# Nanobody variants against a bacterial PASTA domain-containing protein

Target sequence: MKVTVNKTEIEIFQGATVGDAIRAYYSFHGQRVPSPLPEAEDAYGNRVAHDGALTEGSRLTVNVSFPD

Starting nanobody, numbered sequentially rather than by an antibody scheme: EVQLLESGGGLVQPGGSLRLSCAASGFTSRRDIPSWVRQAPGKGPEWVSGINPRGGRIYYADSVQGRFTISRDNSKNTLYLQMNSLRAEDTAVYYCARLRAKPKGEESDGSGSGSRGQGTLVTVSS

A model of the two together, with the target as the first chain:
Amino acid sequence: MKVTVNKTEIEIFQGATVGDAIRAYYSFHGQRVPSPLPEAEDAYGNRVAHDGALTEGSRLTVNVSFPD
Amino acid sequence: EVQLLESGGGLVQPGGSLRLSCAASGFTSRRDIPSWVRQAPGKGPEWVSGINPRGGRIYYADSVQGRFTISRDNSKNTLYLQMNSLRAEDTAVYYCARLRAKPKGEESDGSGSGSRGQGTLVTVSS
């Protein structure tokens, strides 16, 4: 399943949650996963729950940016 | 193509230990996070642990922190999960998985999609 967090395209397992996408985003950038997780927004600017389901092509925005 | 084959599952008593193995020919990209994902009966999948190859940073789910250790042996293309102090709630099918990231505009090197193996069953019961 492919999703996008900020400008990073992530391939993640089926059934992953919003929280899993955020954790993967931090991990791919070599950063410690924070607790609690930061807030995420969908492509329409709505806040989404961390236990919310992902779908193919989901686009999330998190108020953190890492250099690639 | 990436091939993932899990082994080492079985029945253990609470407090016991198991070591899972994943034979994996494709954990060669700096964009991969070799990972363990588990799925308990009637539940959604849970990302248990992963190794970031770029920074050497390891992720563990809070539920397994301090009890499980992920490692890999690059000379054998094998990913391991050492599971200690097992509890009934650790009962699940455990999958080796490849999480990947690429910035937009980067060309794929032809590696396969994010697949997982058939899994190995771990049962923790008295």

All structures and binding outcomes here were predicted from modelled complexes, not measured.

## The CDR loops, from target K7 to G30

The first mutant, D32W/K104W, ranked lower than the starting nanobody, which remained the parent. Binder position 32 made no lasting contact with either side chain. K104 had only grazed target K7, whereas W104 lay against T4 and K7 and formed a backbone hydrogen bond with K7. Binder R100 and S113 gained contacts with target E11, while I33 lost target S27. These mostly added contacts did not explain the decline.

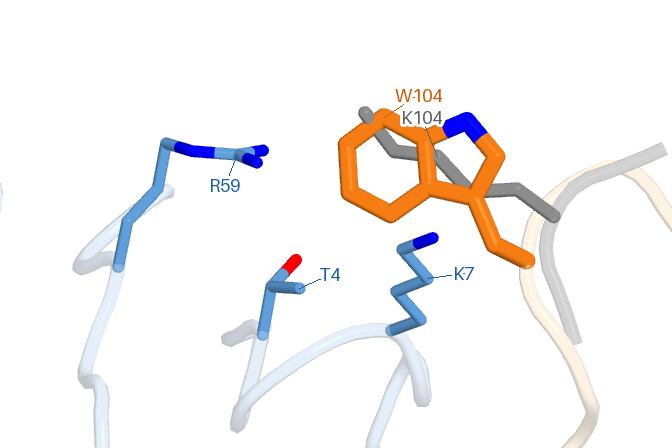
Binder K104W near target T4, K7 and R59, with the old side chain gray, the new one orange and target residues blue. These views use one predicted model apiece and draw its polar contacts as dashes; the text follows the consensus of the predictions, so the two can differ.

G55T/K104E ranked far higher and became the parent. Binder T55 brushed target G30, where glycine had made no steady contact. E104 rested against target K7 and hydrogen-bonded to it backbone to backbone. W104 had formed that bond too, so the bond alone could not explain the gain, and neither replacement could be credited separately.

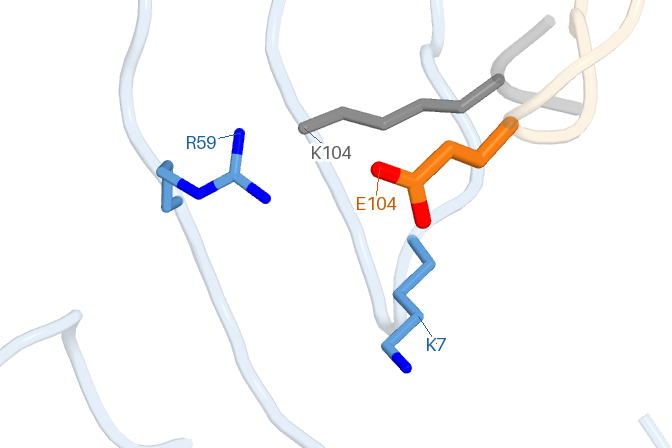
Binder K104E beside target K7 and R59.

With N52S/A101K, predicted affinity decreased, and the parent was kept. Binder N52 had hydrogen-bonded to the backbones of target S27 and F28, but the shorter serine reached only S27. K101 kept alanine's contact with target F28 and added T8, while binder E104 let go of K7. Either lost bond may have outweighed the new packing.

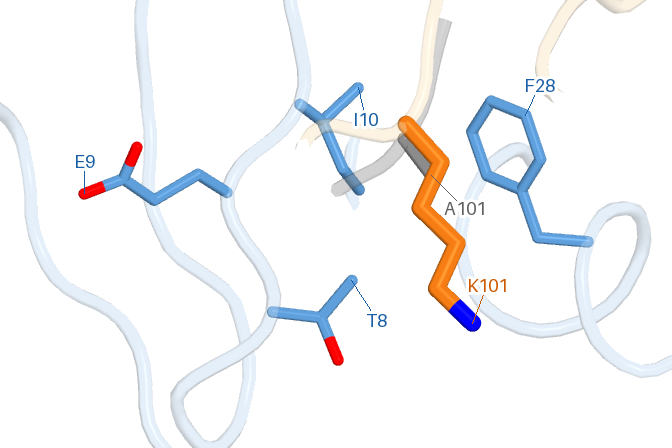
Binder A101K among target T8, E9, I10 and F28.

R30S/K102R ranked about level with the parent and was not kept. Binder position 30 still only skimmed target F28. R102 preserved the backbone bond to target E9 and added a salt bridge with it, but also approached the positive charge of target K2. Attraction and repulsion may have cancelled.

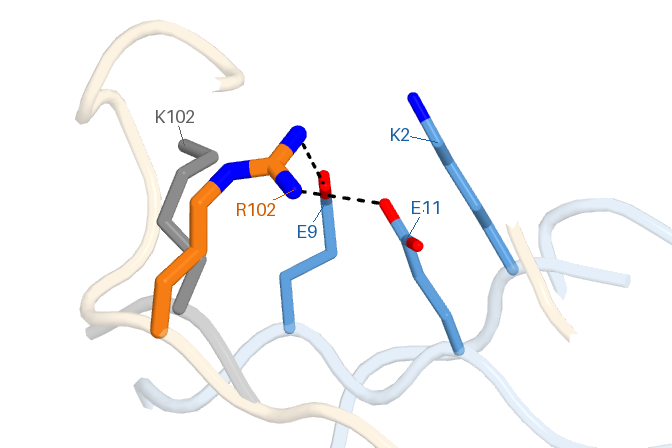
Binder K102R with target K2, E9 and E11.

## CDR2 and CDR3 around the target helix and following loop

Predicted affinity fell sharply for N52D/G112Y, which was set aside. Binder position 112 stayed at the fringe of target E11, but D52 lost asparagine's hydrogen bonds to the S27 and F28 backbone. Aspartate has nearly the same shape but lacks the amide that can donate to backbone carbonyls, making it the likelier cause.

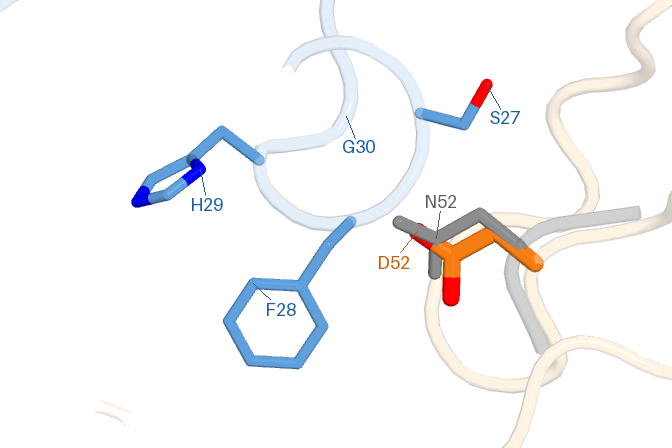
Binder N52D beside target S27, F28, H29 and G30.

Y59V/S113R ranked lower and was also dropped. Binder Y59 had spanned target R23 and V33, whereas the smaller valine reached only V33. S113 had touched and hydrogen-bonded to target E11, and arginine made no stable contact in its place. Either loss could have mattered.

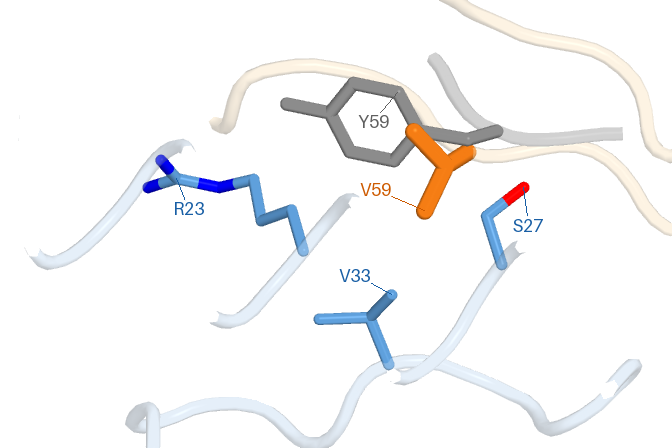
Binder Y59V with target R23, S27 and V33.

T55N/R57L left predicted affinity essentially unchanged, so the parent stayed. Binder position 55 remained marginal to target G30. L57 gave up arginine's hydrogen bond to the G30 backbone but still lay along G30, Q31 and R32, and binder N52 lost its bond to F28. Covering this target loop appeared to matter more than bonding to it from position 57.

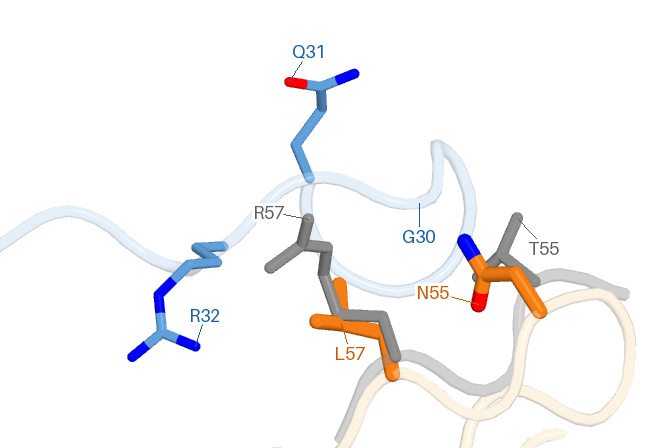
Binder R57L and T55N near target G30, Q31 and R32.

The R57A/A101N mutant ranked far lower and was discarded. Binder A57 lost the target G30–R32 loop altogether, consistent with a need for a longer side chain. N101 still met target F28, but placed a polar amide beside its ring. Binder N52 and E104 also lost their hydrogen bonds to target F28 and K7, respectively, so the damage may have involved both CDRs.

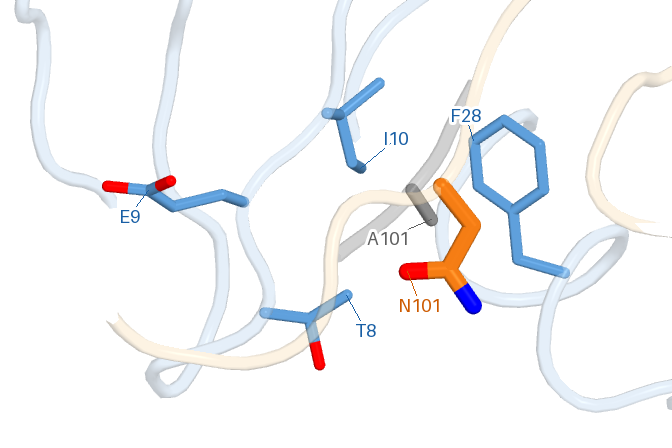
Binder A101N among target T8, E9, I10 and F28.

R57W/Y59G brought a large decrease in predicted affinity and was not retained. Binder W57 still covered target G30, Q31 and R32, though without the hydrogen bond. G59 had no side chain to reach target R23 and V33, and contacts shifted at binder I33, W47 and L99. Removing the tyrosine ring was a plausible cause, although tryptophan's effect was not isolated.

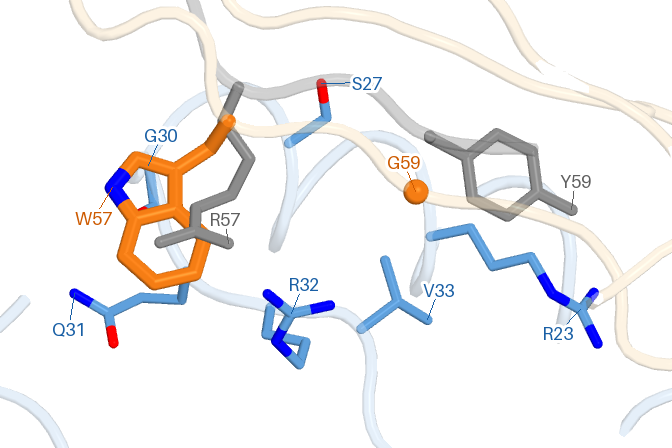
Binder R57W and Y59G with target R23, S27 and G30–V33.

Y59R/P103N ranked far below the parent, which stood. Binder R59 hardly reached target R23 and V33, and brought a positive charge near R23. P103 had rested against target F28, whereas N103 made only glancing contacts there and nearby. Binder N52 also lost its bond to F28. Both replacements traded a well-seated ring for a flexible polar group, which probably loosened the fit.

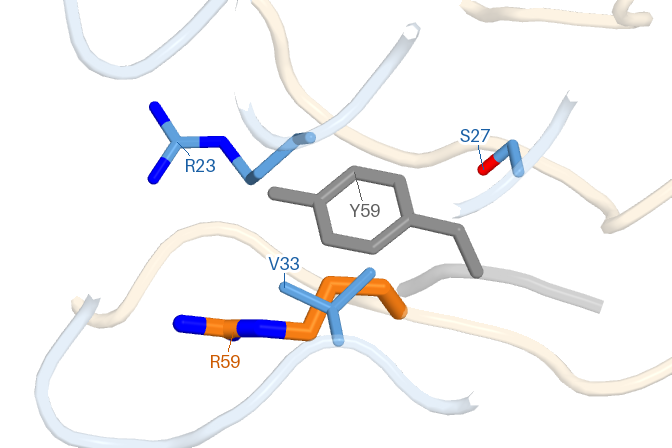
Binder Y59R near target R23, S27 and V33.

## The target strand, F28 and the adjoining loop

R57L/K102M made no appreciable difference to the ranking and was not carried forward. Binder L57 lay against target G30 and Q31, again without arginine's hydrogen bond. M102 no longer leaned on target E9 but kept the backbone bond to it, suggesting that lysine's charge was dispensable.

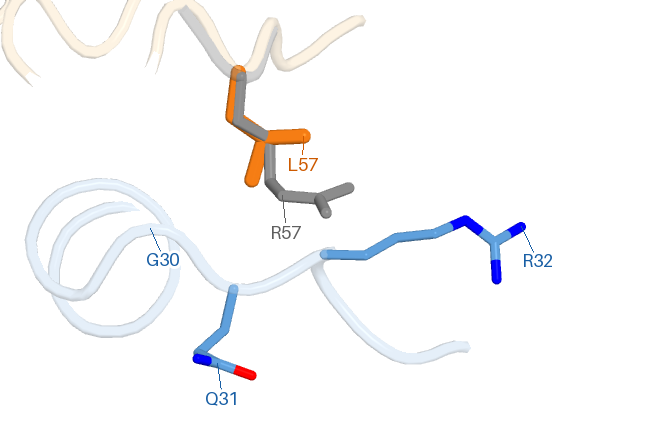
Binder R57L beside target G30, Q31 and R32.

Predicted affinity also held about steady with R98K/R100V, leaving the parent in place. Binder position 98 lost only a faint contact with target E11, and V100 kept arginine's backbone bond to E11. Main-chain pairing along a strand can accommodate quite different side chains, which may explain the tolerance.

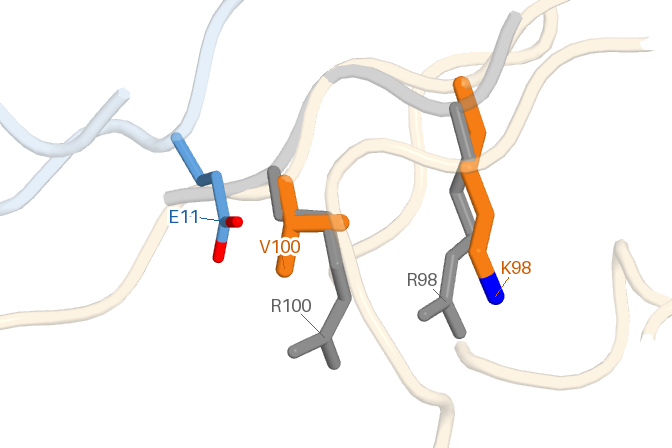
Binder R100V and R98K with target E11.

R54F/R57S ranked lower and was dropped. Binder F54 sat against target F28 but could not reproduce arginine's hydrogen bond to its backbone, and the short S57 lost the G30–R32 loop. Binder N52, Y59 and E104 shed contacts as well. The new aromatic contact apparently did not make up for these losses.

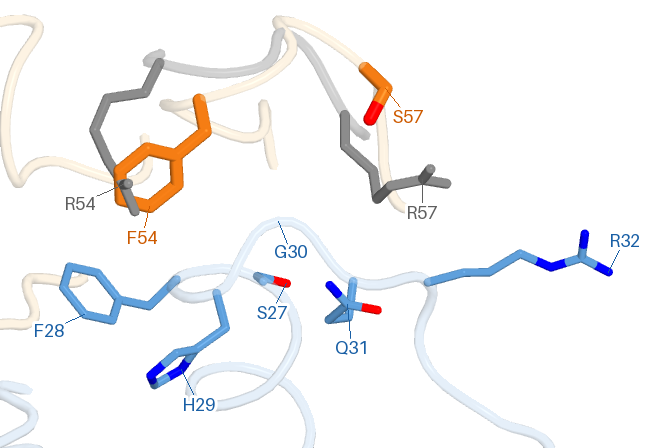
Binder R57S and R54F along target S27–R32.

For R54Y/A101V, predicted affinity decreased greatly, and the parent was retained. Binder Y54 lost the bond to target F28 and found no steady substitute. V101 reached target I10 as well as F28, but binder E104 lost its backbone bond to K7. That bond had also disappeared in the K101 and N101 mutants, suggesting that side chains larger than alanine displaced this part of CDR3.

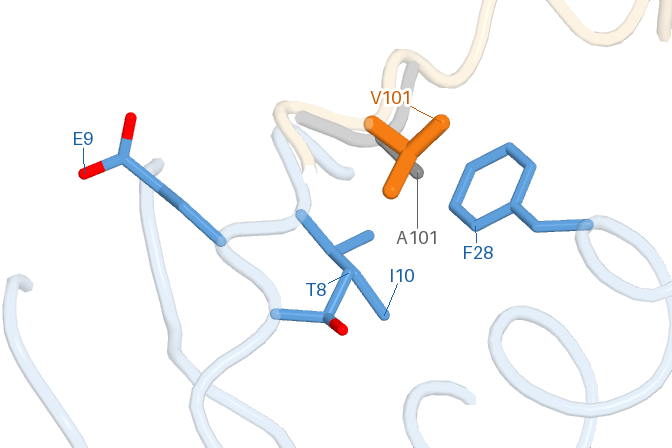
Binder A101V among target T8, E9, I10 and F28.

## Target E11–F13 and the helix face

L99I/G114A ranked higher and became the new parent. Binder L99 had contacted target I12, and isoleucine reached F13 too. A114 kept glycine's backbone hydrogen bond to target E11 and now also nestled against that residue. Both replacements added packing with little change in chemistry, and either could have contributed.

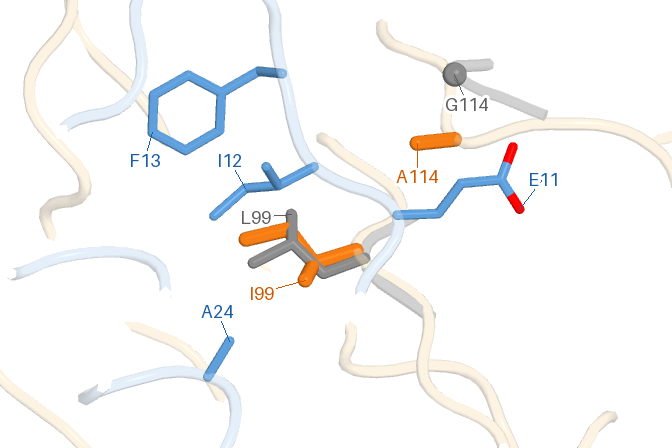
Binder L99I and G114A with target E11, I12, F13 and A24.

Against this parent, Y59D/G112R ranked far lower and was rejected. Binder D59 still touched target V33 and hydrogen-bonded to its backbone, but lost tyrosine's packing and hydrogen bond with R23. Despite its opposite charge, it formed no salt bridge with R23. Position 112 lost only a slight contact with target E11, making the missing tyrosine the likelier explanation.

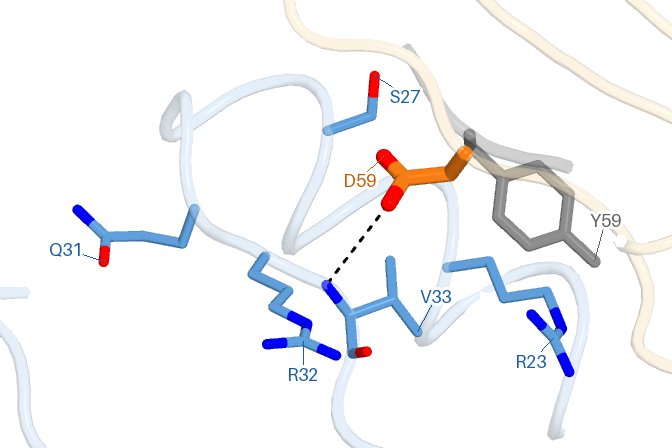
Binder Y59D near target R23, S27 and Q31–V33.

Predicted affinity increased with I58T/I99L, which took over as parent and retained A114. Binder position 58 had no steady contact before or after, and the restored L99 touched target I12 but not F13. Elsewhere, binder W47 shifted from target A24 to D20, N52 gained G30, and I33 lost S27. Binder Y59 traded packing against R23 for a hydrogen bond to the Y26 backbone. An indirect adjustment of CDR2 was possible, but the contacts did not establish the cause.

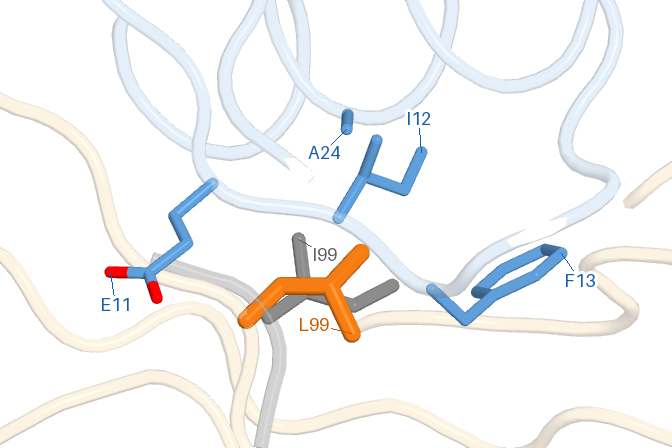
Binder I99L beside target E11, I12, F13 and A24.

N52W/L99Y ranked far lower and was not adopted. Binder W52 lay against target S27 and F28 without asparagine's hydrogen bonds to their backbone. Y99 added target F13 to the I12 contact, while binder I33 lost F28 and Y59 lost Y26. Contacts gained elsewhere, including a salt bridge from binder K102 to E9, apparently could not compensate.

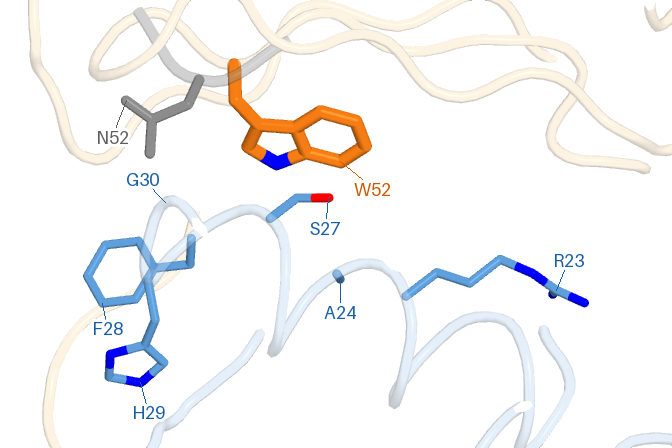
Binder N52W with target R23, A24 and S27–G30.

L99Q/K102Q caused a steep decrease in predicted affinity, so the parent stayed. Binder Q99 still met target I12, and Q102 kept the backbone bond to E9 while losing its packing. Binder W47, N52 and Y59 also lost contacts. Since a similar loss at position 102 had been tolerated with methionine, the polar glutamine against hydrophobic I12 was the stronger suspect.

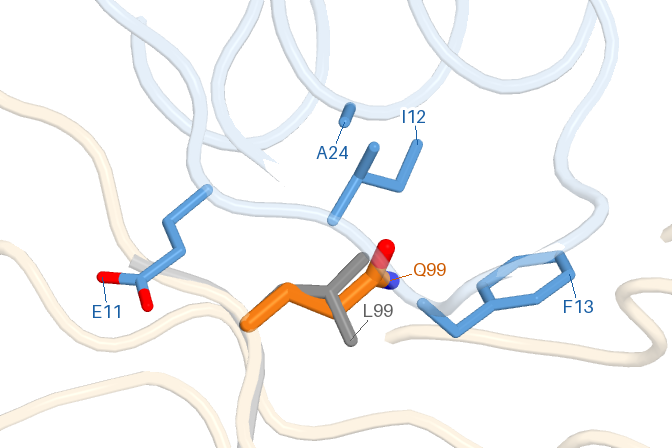
Binder L99Q near target E11, I12, F13 and A24.

## The whole interface

The best design was the parent produced by I58T/I99L. It differed from the start by G55T/I58T/K104E/A114 in place of G114, ranked far higher, and had a confidently predicted interface.

Final sequence: EVQLLESGGGLVQPGGSLRLSCAASGFTSRRDIPSWVRQAPGKGPEWVSGINPRTGRTYYADSVQGRFTISRDNSKNTLYLQMNSLRAEDTAVYYCARLRAKPEGEESDGSGSASRGQGTLVTVSS

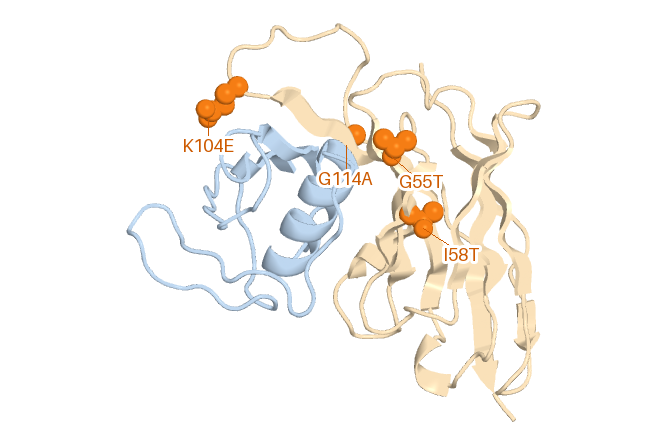
The final complex, with the target pale blue, the binder pale orange and side chains that differ from the start as orange spheres.

Along the target strand, the predictions favored backbone pairing of binder positions 100, 102 and 104 with target E11, E9 and K7. Valine was tolerated at 100, and arginine or methionine at 102. Nearby, they favored leucine or isoleucine at 99 against target I12, and compact A101 and P103 against F28. Binder E104, A114, T55 and T58 belonged to the preferred combination, although none was tested alone.

Around the helix end, the predictions favored hydrogen-bond donors, binder N52 and R54, facing the target backbone at S27 and F28. They also favored arginine or leucine at 57 to cover the target G30–R32 loop, and tyrosine at 59 between the helix and V33. Binder framework residues V37, P45 and W47 covered target F13, and D62 formed a salt bridge with R23, but these were never varied.

Because replacements came in pairs, the changes to avoid remained inferences: replacing N52 or Y59, an aromatic ring at 54, a very short side chain at 57, a polar group at 99 or 103, and anything larger than alanine at 101. Overall, the predictions favored preserving backbone hydrogen bonds and close packing over adding bulk or salt bridges.